Client: A loop tryptophan marks this site on bacterial beta-hydroxyacyl-ACP dehydratase. I have a 94-residue minibinder aimed at it.

Target: MTSRRPRPRTLPGSSRARRLTTLWGRNRVRFILIDEILDMEAGQRIHGVKTMHPDEDVFRDHFPGFPVVPGVLLIEMMAQTAGKCLDAENPDRGKAMLVQVRKASFRRWVRPGIRADIYAEIKASAPAFATAVCRVAVEERDVAEAELFFSFVPRAELAADYHDEVLERYLAGRAVNPPRETD

Starting binder: DDFEFEFYSASDLDELREILSEYLSDDVVDRIMDAISSGEDDEFDEDGLHVLVEHNGDTLYVLVYRISNPIASMLVYFSDGKFKIIASENLRRR

Predicted complex (target, then binder):
């Protein structure tokens, strides 16, 4: 019966509007929850990192004193990390797409500003289906874990300008070393 | 401790509305759908939930979480012509 009185949709001069402009520096950057891959054996295992900054849209200080990372974002961190490992193994399958989560467990709150380490181990990788066991750690303590299941979006169904900047940067760093491995 | 997450893909706004309605009240769903349709960002609290709708060009995301327990949460984003929805089971309406 009674609807809640609406808040202003956006605050004039709010940091949300400015952050969106700043965060999307190079055209339309997708929703990215991994800052960098630290180590990877394609199709086997991967270690990524993410720090959720306190001034990002999801943490606008709407709850001063105790902002925490919502659980779905921890799941998405794990999914994006495992997905990059799968994409690196066989890009011709298309892009890994999370389709199921099992055994998700959350042990500790993750606060913004703290580095999260995300680990994924691929347990099965087939042309149409893959599974991974994943966890998130903060300061060497496990904070979340899950078993993730993936299907693949064929390349023809991806946007023409789709690219994975984080994965591309990691692979380019590995390829730069050897003039002797070259052509 | 152990939480289940559910996954959906929606090809249009009618499918998206149906999925959201399994978790959120009509008032919350209507406001989310209005923000998506208008292309305007929105942010509000309702039913003990925090809701954020953000647009960036031709993409969007929606974040919903229970204020008292942010593990209970939902993420919607638009990618490659479809809406992808991830939602925790404990966010469901009874």
């Amino acid at each position: 019966m009674t609807s809640r009185r609406p808040r202003p949709r956006t605050l004039p001069g709010s940091s949300r509007a400015r952050r969106l402009t700043t965060l999307w520096g190079r055209n339309r950057v997708r929703f990215i929850l991994i800052d960098e891959i630290l180590d990877m054996e394609a199709g086997q295992r991967i270690h990524g990192v993410k720090t959720m900054h306190p001034d990002e849209d999801v943490f606008r200080d709407h709850f001063p004193g105790f902002p925490v990372v919502p659980g779905v974002l921890l799941i998405e961190m794990m999914a994006q990390t495992a997905g990059k490992c799968l994409d690196a193994e066989n890009p011709d399958r298309g892009k890994a797409m999370l389709v199921q989560v099992r055994k998700a467990s959350f042990r500790r709150w993750v606060r913004p500003g703290i580095r999260a380490d995300i680990y994924a181990e691929i347990k099965a990788s087939a042309p149409a289906f893959a599974t991974a066991v994943c966890r998130v750690a903060v300061e060497e303590r496990d904070v979340a874990e899950a078993e993730l299941f993936f299907s693949f979006v064929p390349r023809a169904e991806l946007a023409a300008d789709y690219h994975d900047e984080v994965l591309e940067r990691y692979l380019a760093g590995r390829a730069v070393n050897p003039p002797r491995e070259t052509d | 401790d152990d939480f289940e997450f559910e996954f959906y893909s929606a090809s249009d706004l009618d499918e998206l509305r149906e999925i959201l309605s399994e978790y959120l009240s009509d008032d919350v769903v209507d406001r989310i759908m209005d923000a998506i349709s208008s292309g305007e960002d929105d942010e509000f609290d309702e039913d003990g939930l925090h809701v954020l709708v953000e647009h960036n060009g031709d993409t969007l995301y929606v974040l919903v979480y229970r204020i008292s327990n942010p593990i209970a949460s939902m993420l919607v984003y638009f990618s490659d012509g479809k809406f992808k929805i991830i939602a925790s089971e404990n966010l469901r309406r009874r």

How are changes judged?

Consultant: Structures and effects alike come from comparing computer predictions, with nothing measured. Each design is set against the reference, the best so far.

Client: Take D12S. The binder's Asp12 sits in a loop with no lasting target contact.

Consultant: Predicted binding is about the same, so the reference stays. The pose shifts, but Ser12 doesn't engage the target either.

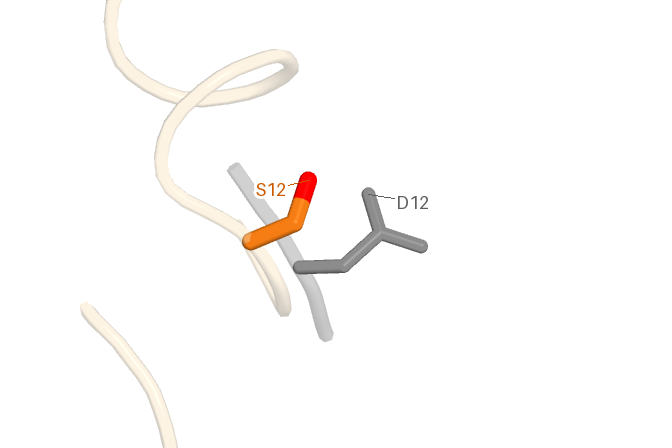
D12S, with the old side chain gray and the new orange; target residues, blue elsewhere, are too distant to appear. Here and below, any dashes link polar atoms that lie close in one sampled model; the description keeps to bonds found in a majority of the models.

Client: And L52M? Leu52, on the binder's third strand, rests against target Asp57 and Val58.

Consultant: It underperforms in silico, and the model cannot place the binder reliably. Longer, more flexible methionine may fit that target helix less neatly.

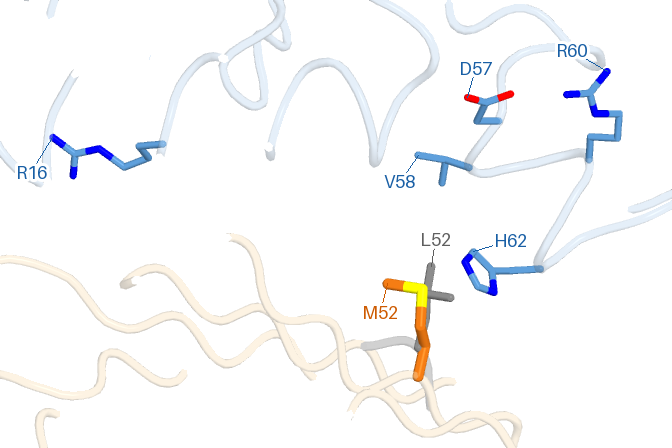
L52M beside target Asp57, Val58, Arg60 and His62.

Client: What about L75V? Leu75, on the fifth strand, meets target Phe31, Val72 and Glu76.

Consultant: Predicted binding is far weaker, with no settled pose. Valine is probably too short to fill this largely hydrophobic patch.

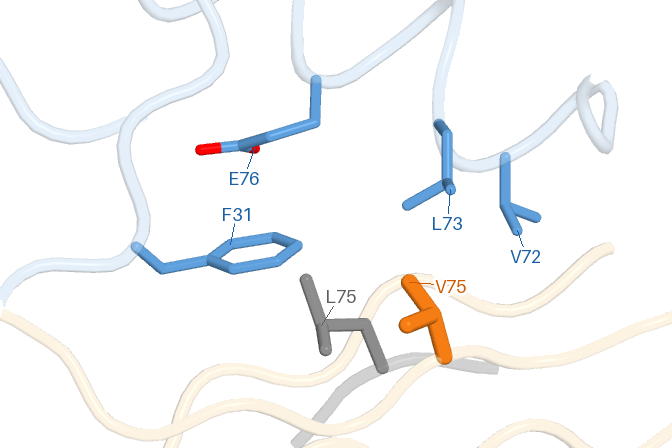
L75V among target Phe31, Val72, Leu73 and Glu76.

Client: P70S? The binder's loop Pro70 touches target Val68, Pro70 and Trp109, and its backbone hydrogen-bonds to that of target Gly71.

Consultant: That is expected to reduce affinity sharply. No clear pose emerges; proline likely supplies both a nonpolar surface and a loop shape suited to that bond.

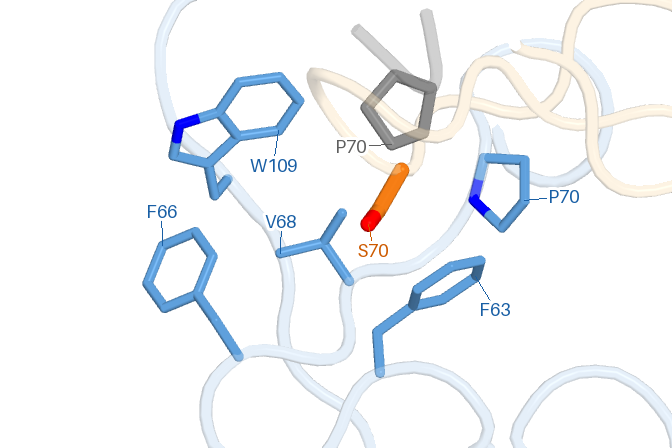
P70S overlaid on the reference pose, near target Val68, Pro70 and Trp109.

Client: Now F3V with D12S. Binder Phe3 lies against target Phe106 and shares a backbone hydrogen bond with Ala104, while Asp12 has no steady partner.

Consultant: This design outperforms the reference in silico and replaces it, so both changes carry forward. Val3 keeps both contacts. In a shifted pose, binder Asp2 reaches target Lys103 and binder Tyr61 hydrogen-bonds to target Phe31's backbone, though binder Phe5 leaves target Gly71. Since D12S alone is neutral, F3V probably deserves the credit, perhaps because valine favors an extended backbone.

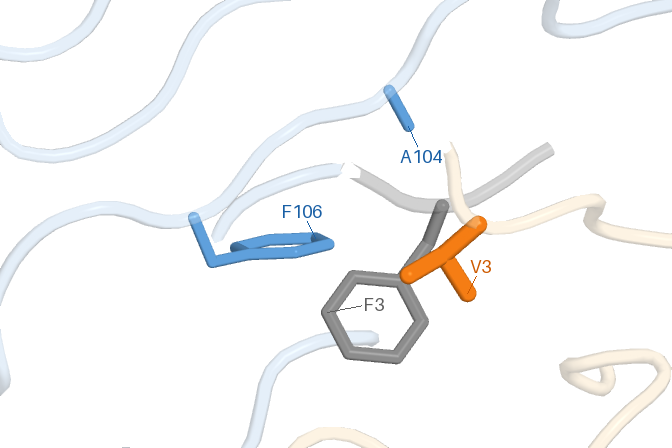
F3V beside target Ala104 and Phe106.

Client: How does L75A fare? Leu75 now sits against target Phe31, Val72 and Leu73.

Consultant: The predicted effect is strongly negative, and the binder's placement becomes uncertain. Alanine presumably leaves a gap between those three hydrophobic side chains.

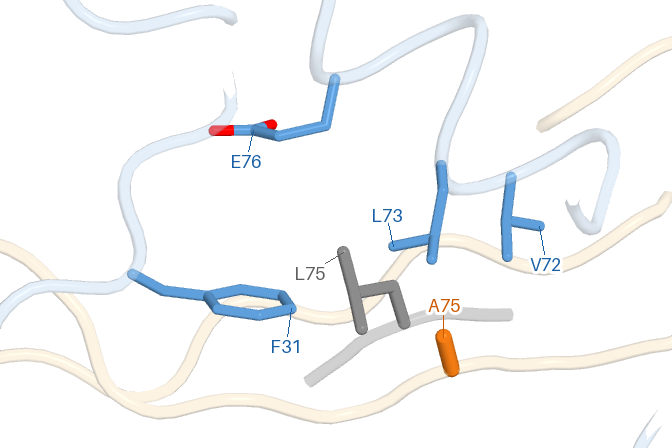
L75A with target Phe31, Val72, Leu73 and Glu76.

Client: Y77K? Tyr77, on the same strand, only grazes target Glu76.

Consultant: It is less likely to bind, by the model. Lys77 does form a salt bridge with Glu76, and binder Asp45 gains a hydrogen bond to target His62. But the pose moves, bringing binder Glu43 near the like-charged target Asp57 and breaking binder Tyr61's hydrogen bond. Those costs may outweigh the gains.

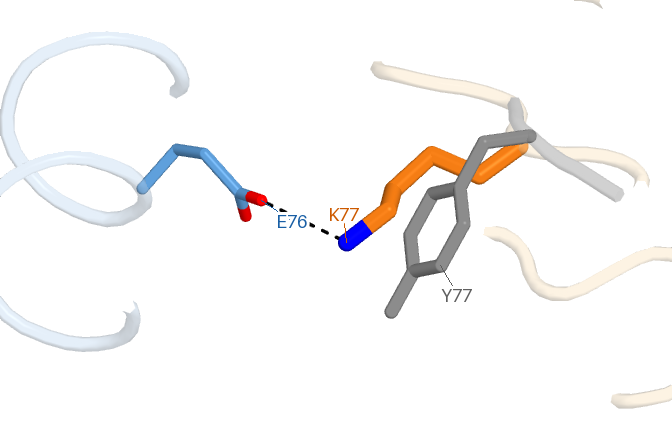
Y77K near target Glu76, with the old binder overlaid on the new pose.

Client: What of L63K? Leu63, on the fourth strand, contacts target Leu73.

Consultant: It underperforms badly in silico, without a dependable pose. Burying a charge against leucine is the likely penalty.

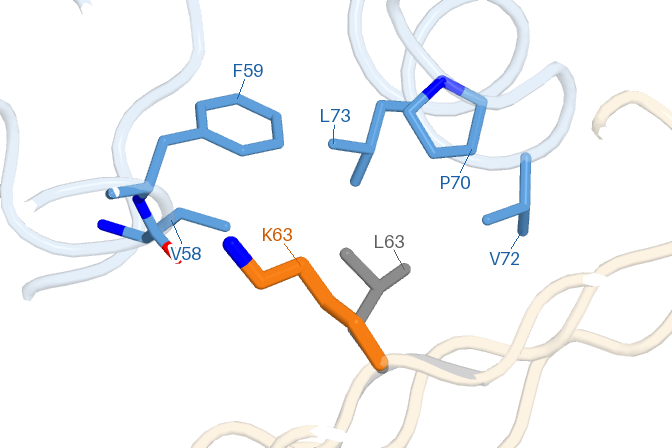
L63K overlaid on the reference pose, near target Val58, Pro70 and Leu73.

Client: I71G with S79H? The binder's loop Ile71 leans on target Phe106 and Trp109; its Ser79 has no regular target contact.

Consultant: Predicted binding is weaker. Gly71 merely brushes those rings and target Gly71, His79 finds no partner, and the shifted pose separates binder Asp2 from target Lys103. Lost packing against the aromatics is a plausible cause, though neither change is isolated.

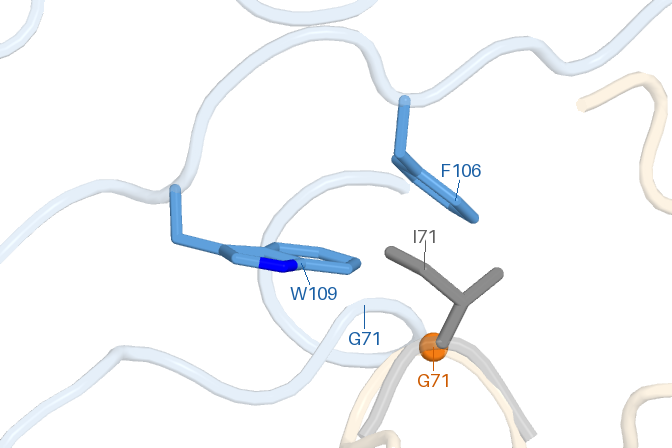
I71G beside target Gly71, Phe106 and Trp109.

Client: And L75V on this reference, where Leu75 touches target Phe31, Val72 and Leu73?

Consultant: Again it is expected to reduce affinity greatly, and the pose is unresolved. Together with alanine, this suggests the patch needs leucine's reach.

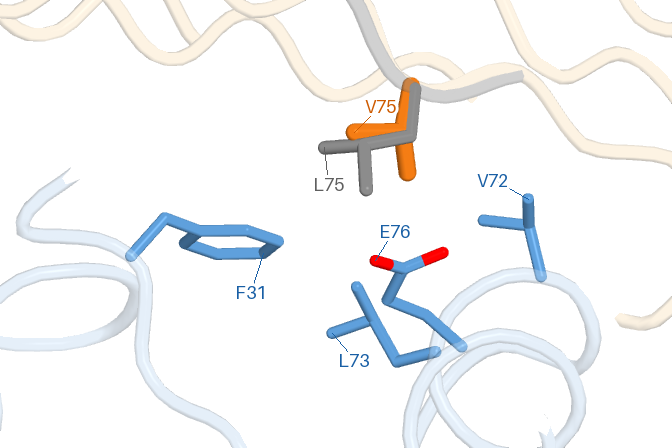
L75V overlaid on the reference pose, among target Phe31, Val72 and Leu73.

Client: Y61A with I71E? Binder Tyr61, on the fourth strand, touches target Phe31 and bonds to its backbone; binder Ile71 covers target Phe106 and Trp109.

Consultant: The pair is far less likely to bind, by the model, which finds no convincing arrangement. Both changes remove nonpolar surface facing aromatic rings, so either could be responsible.

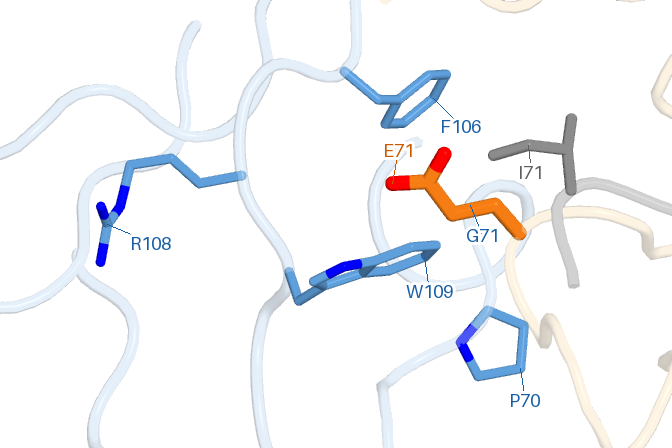
I71E near target Phe106, Arg108 and Trp109.

Client: P70D with F78R? Binder Pro70 still meets target Val68, Pro70, Gly71 and Trp109, while binder Phe78 makes no consistent contact.

Consultant: Predicted binding is much weaker, with no reliable pose. Losing proline could suffice, as P70S suggests, but the arginine may contribute.

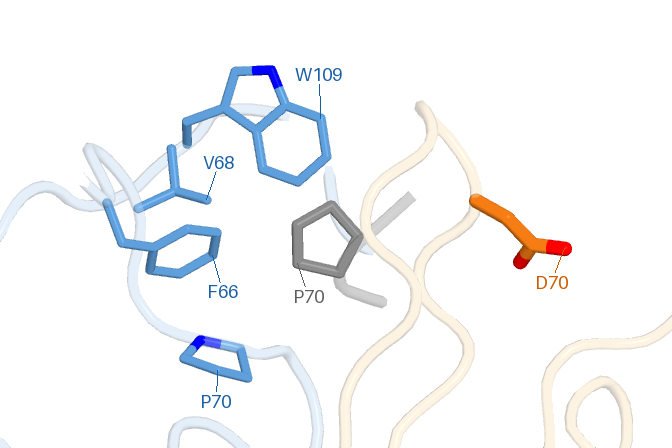
P70D overlaid on the reference pose, near target Val68, Pro70 and Trp109.

Client: S73V? Ser73, on the fifth strand, touches target Val72 and hydrogen-bonds to its backbone.

Consultant: The predicted effect is large and negative, leaving the pose in doubt. Valine lacks the hydroxyl for that bond, and its branching may crowd the target backbone.

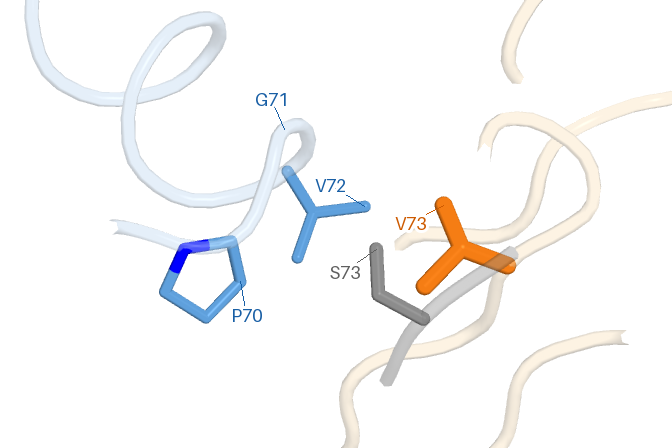
S73V beside target Pro70, Gly71 and Val72.

Client: Y65W with I86N? Tyr65, on the fourth strand, rests on target Pro70; Ile86, on the sixth, touches target Val72.

Consultant: This design underperforms by a wide margin in silico and has no well-defined pose. Tryptophan may be too bulky, or asparagine too polar; their effects can't be separated.

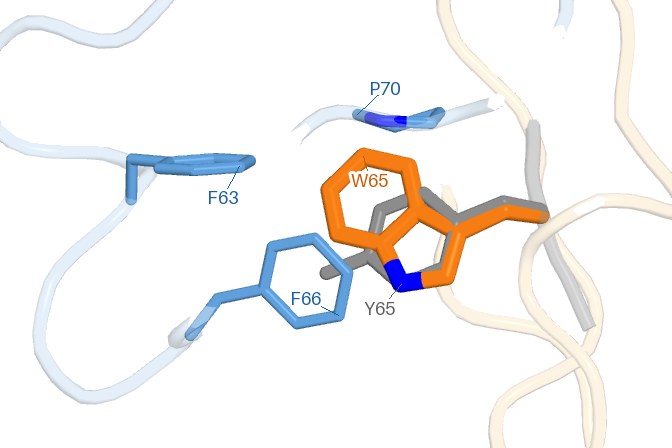
Y65W overlaid on the reference pose, near target Phe63, Phe66 and Pro70.

Client: E43N? Glu43, on the second strand, lies against target His62 and hydrogen-bonds to it.

Consultant: That is expected to enhance affinity, and it joins the reference. Asn43 only skims target Asp61. As the pose shifts, binder Asp58 meets target Arg28 and binder Phe83 meets target Trp24, while binder Tyr61 loses its hydrogen bond. Removing a negative charge near target Asp57 and Asp61 may help, though the local contacts alone don't explain the gain.

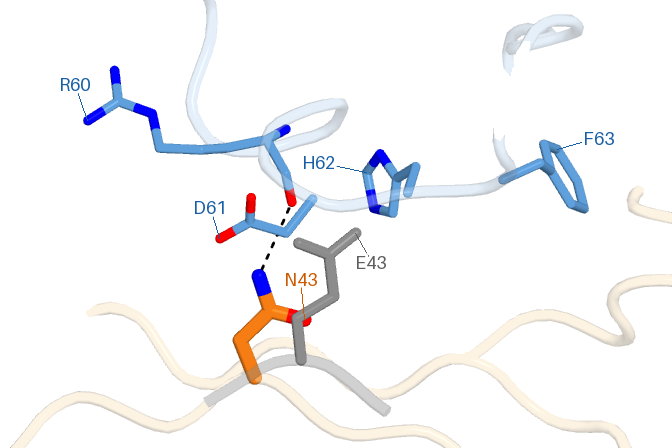
E43N beside target Arg60, Asp61, His62 and Phe63.

Client: F7P? Phe7, on the first strand, lies along target Leu98, Val99, Gln100 and Val101.

Consultant: Predicted binding is far stronger, making this the reference. Pro7 touches the same residues. Binder Phe5 regains target Gly71, and binder Tyr77 now presses against and hydrogen-bonds to target Glu76, although binder Asp58 leaves target Arg28. A compact, rigid ring may let the binder seat more closely.

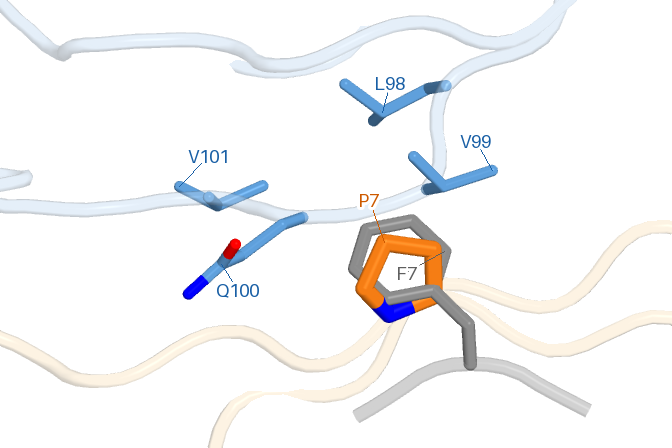
F7P along target Leu98, Val99, Gln100 and Val101.

Client: K84E? Lys84, on the sixth strand, has just a glancing contact with target Met97.

Consultant: By the model, it is much less likely to bind, and no trustworthy pose appears. So slight a contact doesn't explain that; reversing a charge on an already acidic binder might.

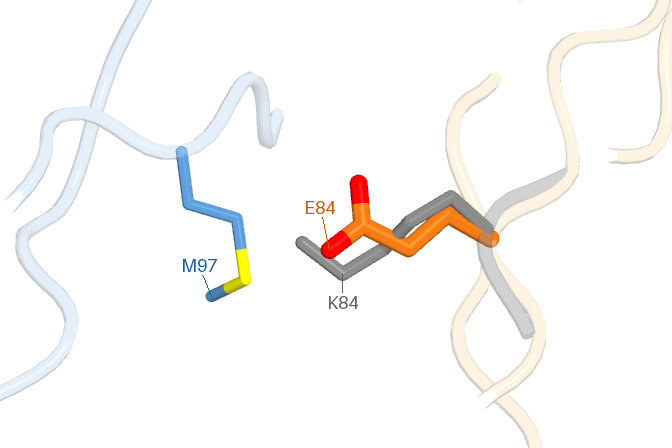
K84E overlaid on the reference pose, near target Met97.

Client: Which design comes out best overall?

Consultant: The one carrying F3V, F7P, D12S and E43N. It far outperforms the start in silico, with a confidently predicted interface.

Its sequence: DDVEFEPYSASSLDELREILSEYLSDDVVDRIMDAISSGEDDNFDEDGLHVLVEHNGDTLYVLVYRISNPIASMLVYFSDGKFKIIASENLRRR

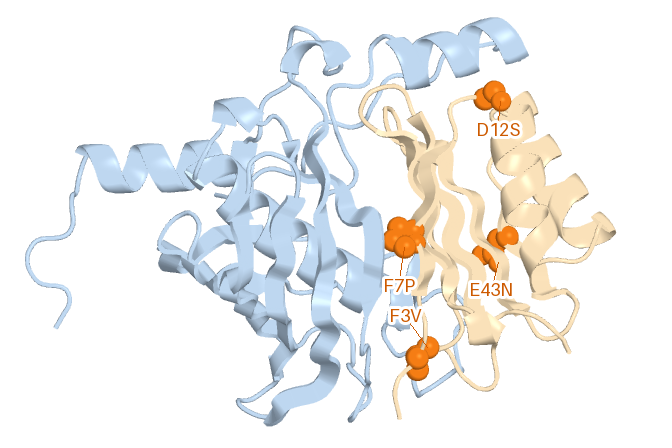
The final complex, with the target pale blue, the binder pale orange and the changed side chains as orange spheres.

Client: So what does this target want from a binder?

Consultant: The predictions favor a hydrophobic sheet face, with binder Tyr61, Leu63, Leu75 and Ile86 covering target Phe31, Val72 and Leu73, and binder Leu52 on target Val58. In the binder's loop, they favor rigid Pro70 and nonpolar Ile71 against target Trp109. Near the binder's N-terminus, compact Val3 and Pro7 flank aromatic Phe5, following the target from Leu98 to Phe106.

Hydrogen bonds complete the modelled fit: the binder's backbone at positions 3 and 70 pairs with target Ala104 and Gly71, and its Ser73 and Tyr77 hydroxyls reach target Val72 and Glu76. Neutral asparagine is preferred to glutamate at binder position 43. The predictions argue against shortening the binder's Leu75, replacing its Pro70, putting valine at 73 or lysine at 63 or 77, and reversing the charge at 84.